The target is a glyoxalase from Marivirga lumbricoides, or possibly one domain of it. The site is a mostly helical surface, rich in charged side chains and bordered by a loop near the N-terminus.

Target sequence: MSNEDKIERPSIPTAEVNDFTSPEERFQNETLRPIIKMKHDLLIAFFNHTLILKKNHYFKISEDKKSDYIKSIFNKDLQFRNQLKGIIVGQFTTGEFKIYRNFSSALNKRIIAIVLERVLTHLNELREEI

Starting binder, a 70-residue minibinder with three helices: SLEGLSPDERLQLRVRGIDRAIFALAAAIDAEGDDDEDASEDRFFSAFLSSPLGDEYFEVMAEQDRKDDQ

The two are predicted to dock like this:
Amino acid sequence: MSNEDKIERPSIPTAEVNDFTSPEERFQNETLRPIIKMKHDLLIAFFNHTLILKKNHYFKISEDKKSDYIKSIFNKDLQFRNQLKGIIVGQFTTGEFKIYRNFSSALNKRIIAIVLERVLTHLNELREEI
Amino acid sequence: SLEGLSPDERLQLRVRGIDRAIFALAAAIDAEGDDDEDASEDRFFSAFLSSPLGDEYFEVMAEQDRKDDQ
Repeated sequence: MSNEDKIERPSIPTAEVNDFTSPEERFQNETLRPIIKMKHDLLIAFFNHTLILKKNHYFKISEDKKSDYIKSIFNKDLQFRNQLKGIIVGQFTTGEFKIYRNFSSALNKRIIAIVLERVLTHLNELREEI
Repeated sequence: SLEGLSPDERLQLRVRGIDRAIFALAAAIDAEGDDDEDASEDRFFSAFLSSPLGDEYFEVMAEQDRKDDQ
């Protein structure tokens, strides 16, 4: 059985594509969004771990500064962004990777933006761990 | 017109418009420098996160993600 017989991914009702959708938008909606939804728990666990490595500073600042602090991590932490991209790319089939590599600069930006939005929408799932 | 569309259909149109604007910003950033991908990515997020596009993206996509998770 090939690696391309992957576990079924969740549907994303709002991620529609049509004949006029660009190749990179199509890949985003058909591949990236389902993978990111499927890996939600892992992505939250990964981000909580990142907060630990930054000394749990997130939990010590005022609530009105928390969103900007998260955005600064995604904007300024190259190691974090590269690890995050690896988590998502690691879920691709070989066929998906062949498409991805044609648009990787744009799709990498989309991976980071989609995950950032997902973290910002689920702040209640971030936990101070020792 | 938007008058014949459900609230969900109107949300989808906003999301598609925002996605296309973000891809256009990414393309513009890449066309300017053709530096390594890390530098391009840094420039993209600096511009995106400080812009009205970024503000709109987070507002609109939060609603879409909650609906898609339901």

Structures and outcomes alike are computed rather than measured, with every effect resting on how a model rates its predicted interface. All edits are to the binder, and each mutant is compared with the parent, the best design so far.

How does the mutant p.Glu37Asp/p.Leu49Ala/p.Asp69Gln compare with the starting design?

Result: It ranks far worse. In binder helix 2, Leu49 rests against target Lys71 and Asn75, whereas alanine only grazes Lys71. In helix 3, Gln69 gives up a salt bridge to target Arg118 and a hydrogen bond to His122. Position 37 is marginal either way, so the other losses are likelier causes.

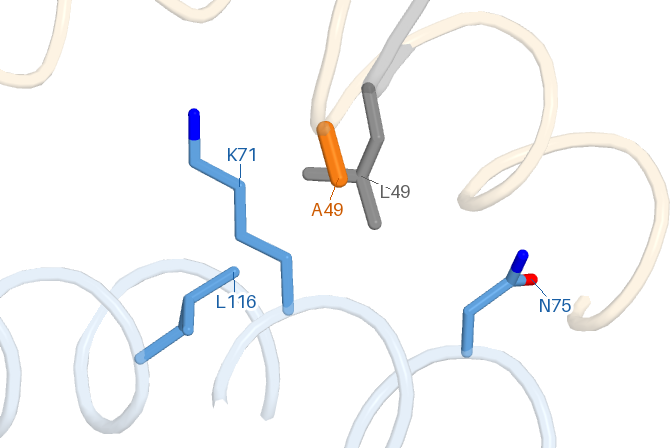
p.Leu49Ala beside target Lys71, Asn75 and Leu116, with the old side chain gray, the new one orange and target residues blue. Dashes in these pictures mark polar contacts in a single prediction; only those that persist from model to model count as bonds in the text.

What does p.Gln12Glu/p.Phe48Tyr do?

Result: Computed binding goes down sharply. Gln12, in binder helix 1, hydrogen-bonds to the backbone of target Pro13 and lies against Thr14. Glutamate, which lacks the amide donor, hardly reaches that loop. Binder Tyr48 moves onto target Ala113 while binder Tyr57 loses its packing there, so either edit could be responsible.

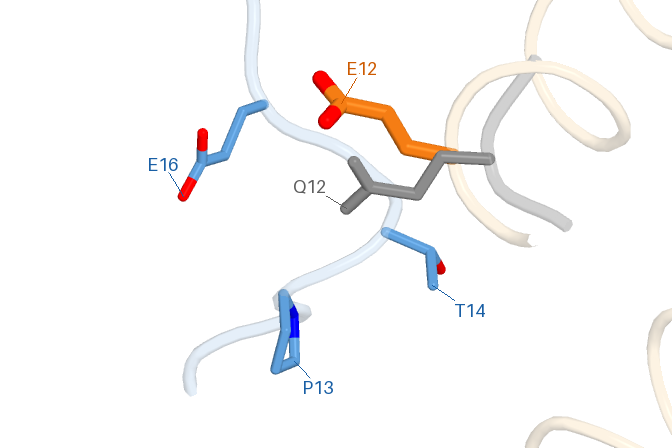
p.Gln12Glu with target Pro13, Thr14 and Glu16.

How does p.Phe23Asp/p.Met61Phe fare?

Result: It ranks better and becomes the parent. Phe23, in binder helix 1, lies on a largely polar patch that includes target Glu24, Glu25 and Arg110. Aspartate instead forms a salt bridge with Arg110 and a hydrogen bond to Ser22, despite Glu24's nearby negative charge. In helix 3, Phe61 keeps methionine's contact with target Glu117 and adds Arg33. Either edit may supply the gain.

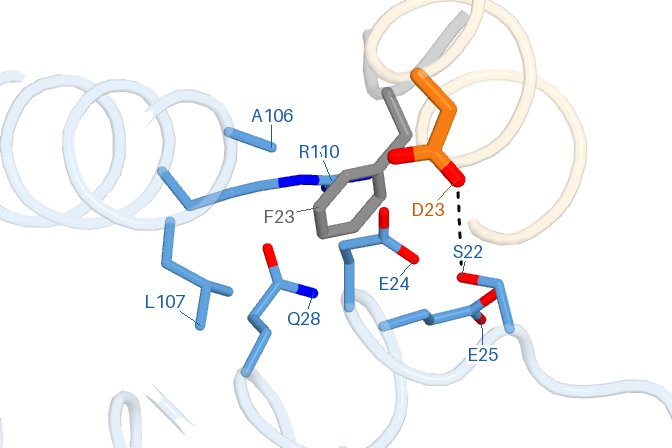
p.Phe23Asp with target Ser22, Glu24, Glu25 and Arg110.

What follows from p.Asp19Asn/p.Ile22Phe/p.Tyr57Phe?

Result: The mutant is more likely to bind, by the model, and all three edits carry forward. Binder Asp19 pairs with target Arg110 but sits close to the like-charged Glu25. Neutral asparagine hydrogen-bonds to both and still to Gln28, plausibly easing repulsion. Binder Phe22 extends isoleucine's contact with Arg110 to target Lys109 and Ala113. Binder Phe57 stays on Ala113 and trades target Glu117 for the nonpolar Ile114. The individual contributions remain unseparated.

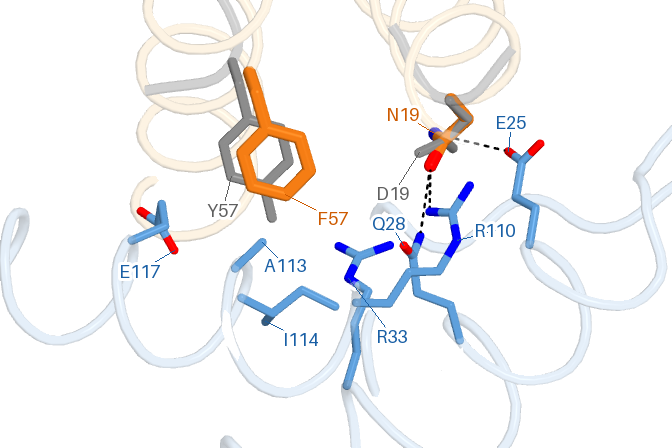
p.Asp19Asn and p.Tyr57Phe with target Glu25, Gln28, Arg110, Ala113 and Ile114.

What is the effect of p.Ile29Val/p.Asp35Gly/p.Asp42Glu?

Result: The ranking is about the same, and the parent stays. Binder positions 29, in helix 1, and 35, in a loop, have no lasting contact with the target. In helix 2, lengthening Asp42 to glutamate moves its salt bridge from target Arg81 to Lys76, apparently an even trade.

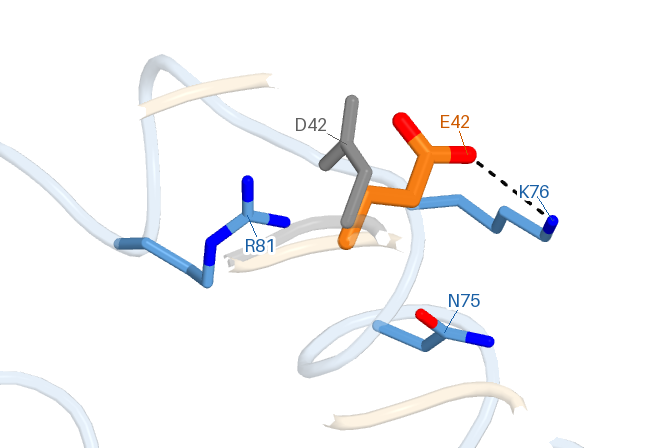
p.Asp42Glu with target Asn75, Lys76 and Arg81.

How does the calculation treat p.Glu41Trp/p.Gln64Val?

Result: It disfavors the mutant. Binder Glu41 forms salt bridges with target Arg81 and Lys85. Tryptophan spreads across Arg81, Asn108, Lys109 and Ile112 but cannot balance their positive charge. Binder Val64 keeps target Thr14 and loses glutamine's hydrogen bond to Arg33. Extra packing seems not to repay the lost polar bonds.

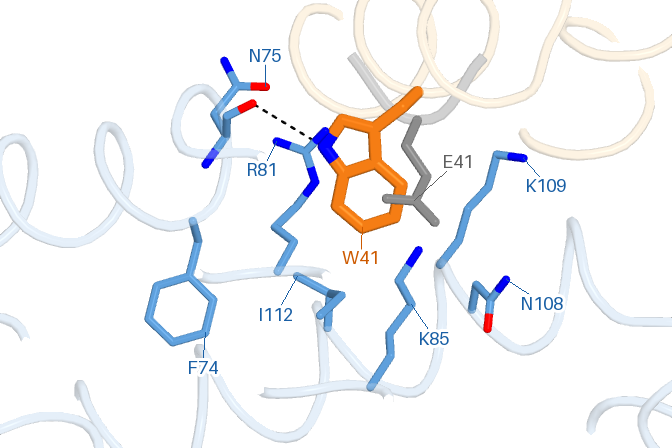
p.Glu41Trp with target Arg81, Lys85, Asn108, Lys109 and Ile112.

Where does p.Arg16Gln/p.Asp69Ser rank?

Result: About level with the parent. Binder Arg16 loses its salt bridge to target Glu16, and binder Asp69 loses those to Lys37 and Arg118. Neither replacement makes steady contact, though binder Gln12 gains a hydrogen bond to Glu16. These bridges look dispensable, which casts some suspicion on p.Leu49Ala for the earlier drop involving position 69.

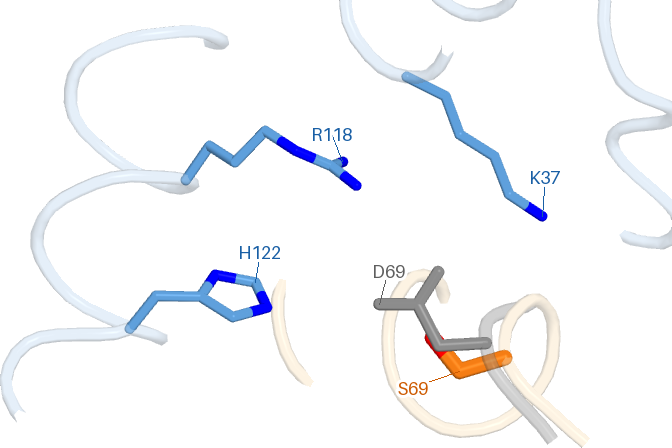
p.Asp69Ser with target Lys37, Arg118 and His122.

What happens with p.Val15Ala/p.Asp42Glu/p.Ala47Ile?

Result: Computed binding barely moves. Binder Val15 only brushes target Glu25, so alanine has little to lose, and position 47 stays off the target with either side chain. Binder Glu42 again exchanges target Arg81 for Lys76.

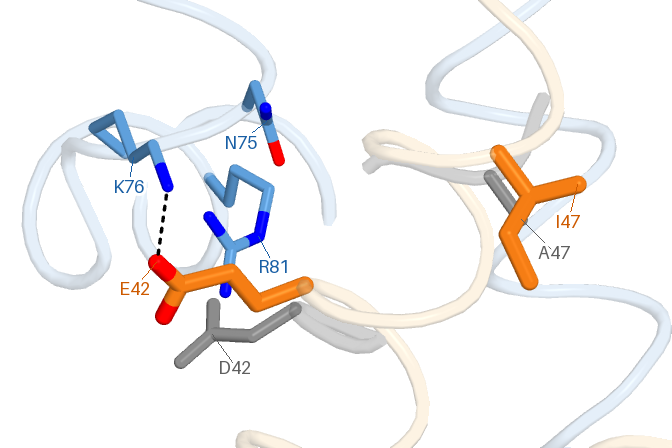
p.Asp42Glu and p.Ala47Ile with target Asn75, Lys76 and Arg81.

How does p.Arg10Gln/p.Asp35Gly/p.Asp55Ser compare?

Result: The calculation has no real preference. Binder positions 10 and 35 lie outside the interface, and serine at 55 removes only a faint touch on target Lys71. These charges appear to matter little to the predicted complex.

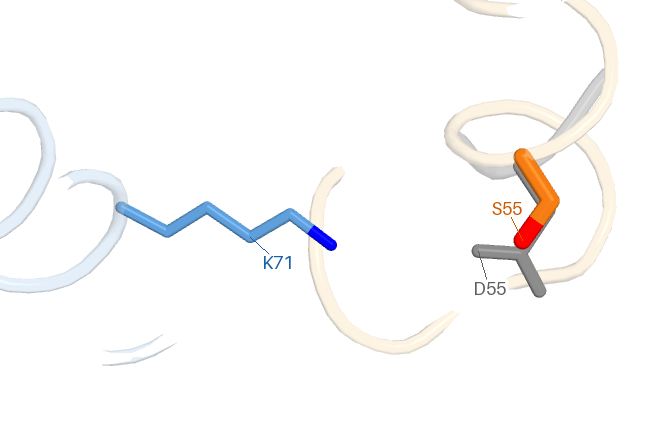
p.Asp55Ser with target Lys71.

What does the model make of p.Asn19Phe/p.Asp23Glu/p.Phe44Glu?

Result: The mutant is much less likely to bind, by the model. Binder Phe19 leans on target Arg110 but cannot reproduce asparagine's hydrogen bonds to Glu25, Gln28 and Arg110. Binder Glu23 loses the links to target Ser22 and Arg110 and settles against Ala106. Binder Glu44 replaces ring packing on target Lys109 with a salt bridge. Binder Phe22 also slips off Arg110 and Ala113, suggesting a broad disturbance that cannot be pinned on one edit.

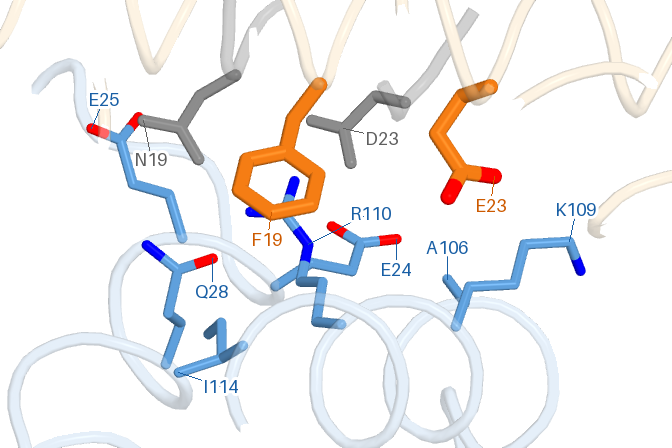
p.Asn19Phe and p.Asp23Glu with target Glu25, Gln28, Ala106 and Arg110.

What comes of p.Asp42Glu/p.Ser46Ala?

Result: The mutant ranks much like the parent. Binder Glu42 switches from target Arg81 to Lys76. Binder position 46 hydrogen-bonds to target Asn75 through its backbone, so alanine keeps that bond without serine's hydroxyl.

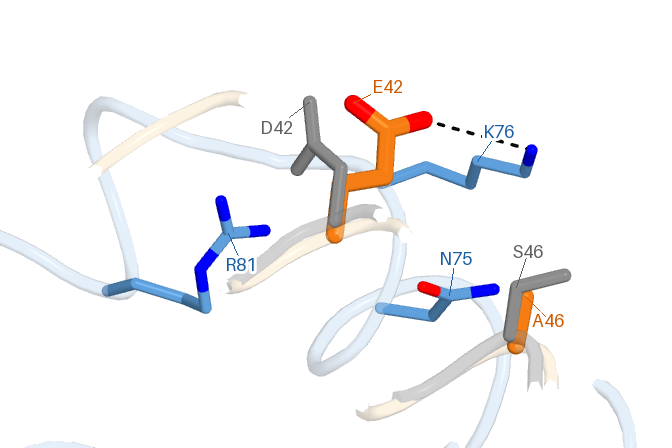
p.Asp42Glu and p.Ser46Ala with target Asn75, Lys76 and Arg81.

And p.Arg10Gln/p.Asp42Glu?

Result: Computed binding holds steady. Binder position 10 remains away from the target, making this nearly a test of Glu42 alone. Its salt bridge to target Lys76 seems to serve as well as aspartate's to Arg81.

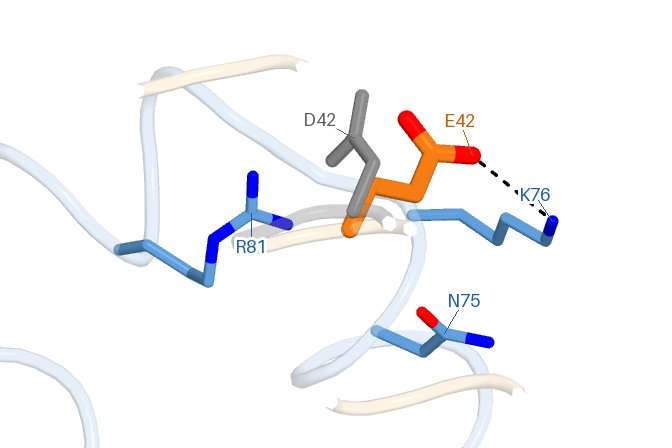
p.Asp42Glu with target Asn75, Lys76 and Arg81.

How does p.Gly17Ala/p.Ile29Val perform?

Result: It is about as likely to bind as the parent, by the model. Both positions are in binder helix 1, and neither holds a target contact before or after. Alanine generally suits helices better than glycine, but no benefit shows here.

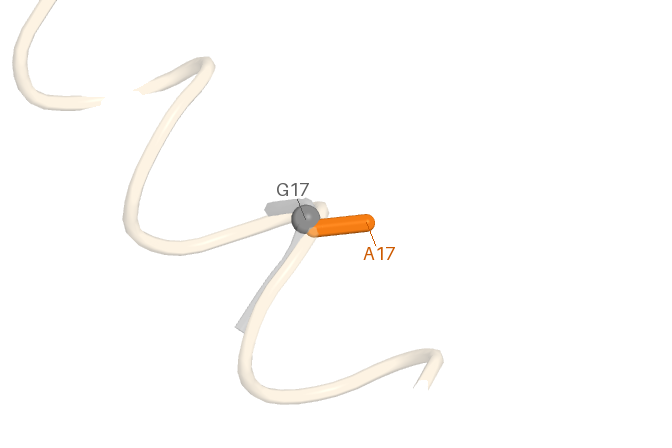
p.Gly17Ala, with no target residue near enough to draw.

What is the outcome for p.Arg16Tyr/p.Leu49Phe/p.Asp65Pro?

Result: The calculation strongly disfavors it. Binder Tyr16 drops the bridge to target Glu16, a loss tolerated before. Binder Phe49 keeps target Lys71 and Asn75 and adds Leu116. Binder Pro65 loses aspartate's bridge to target Arg118, and nearby Ala62 loses its backbone bond to target Glu117. Proline may distort helix 3, although crowding by Phe49 cannot be excluded.

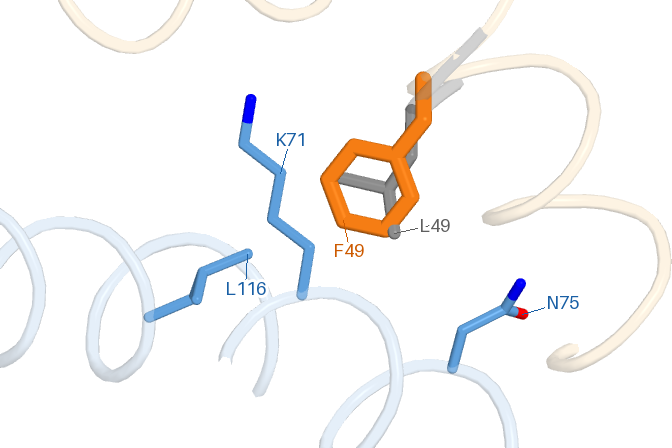
p.Leu49Phe with target Lys71, Asn75 and Leu116.

What does p.Arg16Glu/p.Asp23Lys/p.Phe45Leu change?

Result: The ranking is essentially unchanged. Binder Glu16 makes no steady contact where arginine had a salt bridge. Binder Lys23 pairs with target Glu24 instead of Arg110, so this mixed patch seems to offer a partner for either charge. Binder Leu45 retains target Asn75 and Ile112 and exchanges Lys109 and Ala113 for Arg81, suggesting that a ring is optional here.

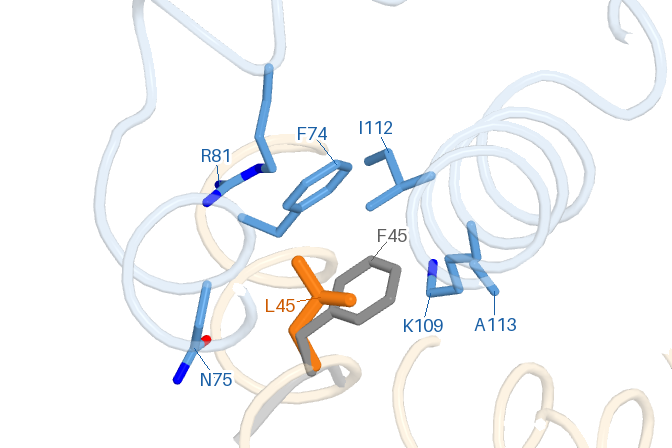
p.Phe45Leu with target Asn75, Arg81, Lys109, Ile112 and Ala113.

How does p.Phe44Glu/p.Asp68Trp turn out?

Result: It ranks far worse, and the model cannot place the binder reliably, leaving no new contacts to read. In the parent, binder Phe44 lies along target Lys109. Binder Asp68 nestles against target Ile12, Pro13 and Thr14, with hydrogen bonds to Thr14 and Lys37 and a salt bridge to Arg33. Tryptophan may be too bulky there, but p.Phe44Glu also featured in an earlier large drop.

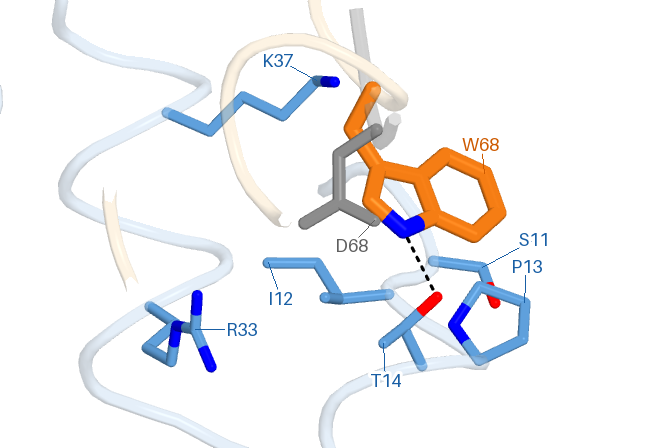
p.Asp68Trp with target Ile12, Pro13, Thr14, Arg33 and Lys37.

What results from p.Arg16Met/p.Phe58Asp/p.Gln64Glu?

Result: Computed binding goes down. Binder Phe58 covers target Lys71, Leu116, Glu117 and Leu120, whereas aspartate retains only the like-charged Glu117. Uncovering the leucines is a plausible cause. Binder Met16 loses the seemingly dispensable bridge to target Glu16, and Glu64 turns the hydrogen bond with target Arg33 into a salt bridge.

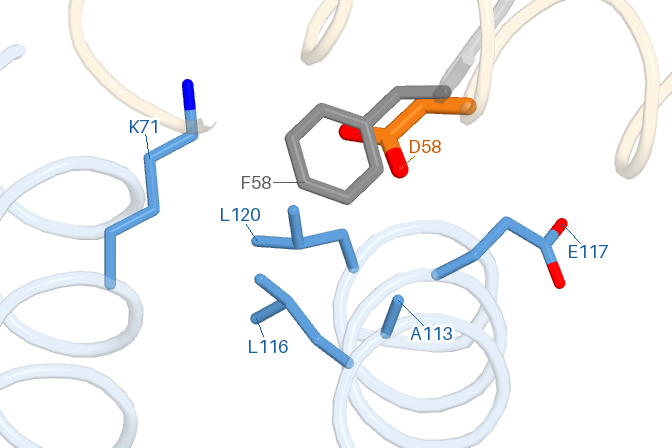
p.Phe58Asp with target Lys71, Leu116, Glu117 and Leu120.

Where does p.Phe48Met/p.Phe57Val/p.Asp68Thr stand?

Result: It is less likely to bind, by the model. Binder Met48 and Val57 lose the contacts their rings made with target Ala113 and, for position 57, Ile114. Binder Thr68 still meets target Ile12 and Lys37 but loses the bonds to Thr14 and Arg33. Both the nonpolar and the polar losses may contribute.

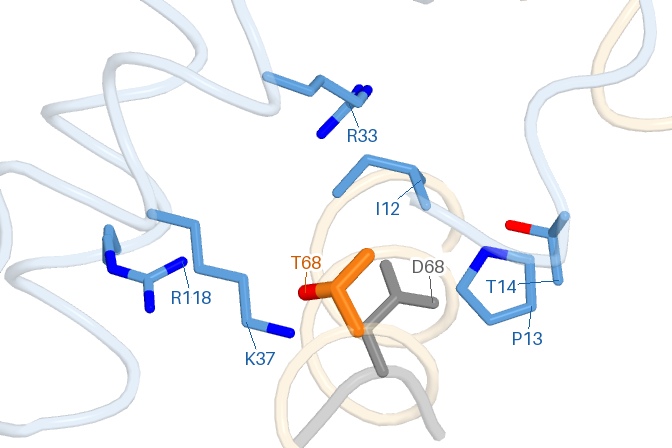
p.Asp68Thr with target Ile12, Thr14, Arg33 and Lys37.

The best design overall carries p.Asp19Asn/p.Ile22Phe/p.Phe23Asp/p.Tyr57Phe/p.Met61Phe. It ranks far better than the start, and the model is confident in its predicted interface.

Final binder sequence: SLEGLSPDERLQLRVRGINRAFDALAAAIDAEGDDDEDASEDRFFSAFLSSPLGDEFFEVFAEQDRKDDQ

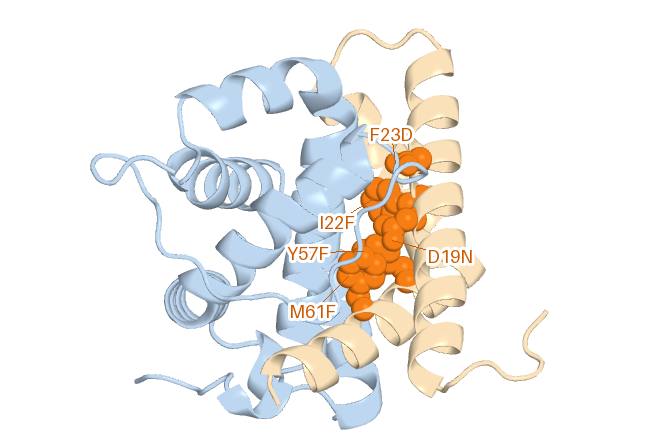
The whole final complex, with the target pale blue, the binder pale orange and the side chains that differ from the start as orange spheres.

The predictions favor a nonpolar center surrounded by well-matched polar groups, although edits made in combination leave each position's share uncertain. Phenylalanines at binder positions 22, 48, 57, 58 and 61 cover the region of target Ala113, Ile114, Leu116 and Leu120. Phe44 lies along target Lys109, position 45 accepts phenylalanine or leucine, and leucine is the best-supported choice at 49.

Around that center, the calculation favors amides at binder position 12, by the target loop, and at 19, between target Glu25, Gln28 and Arg110. It also favors aspartate or lysine at 23, glutamate at 41 facing target Arg81 and Lys85, and aspartate at 68 by target Thr14 and Arg33. Either acid serves at 42, and the salt bridges from 16 and 69 appear optional. The predictions argue against shrinking the central rings or replacing them with acids, putting bulky aromatics at 19, 41 or 68, and placing proline in helix 3.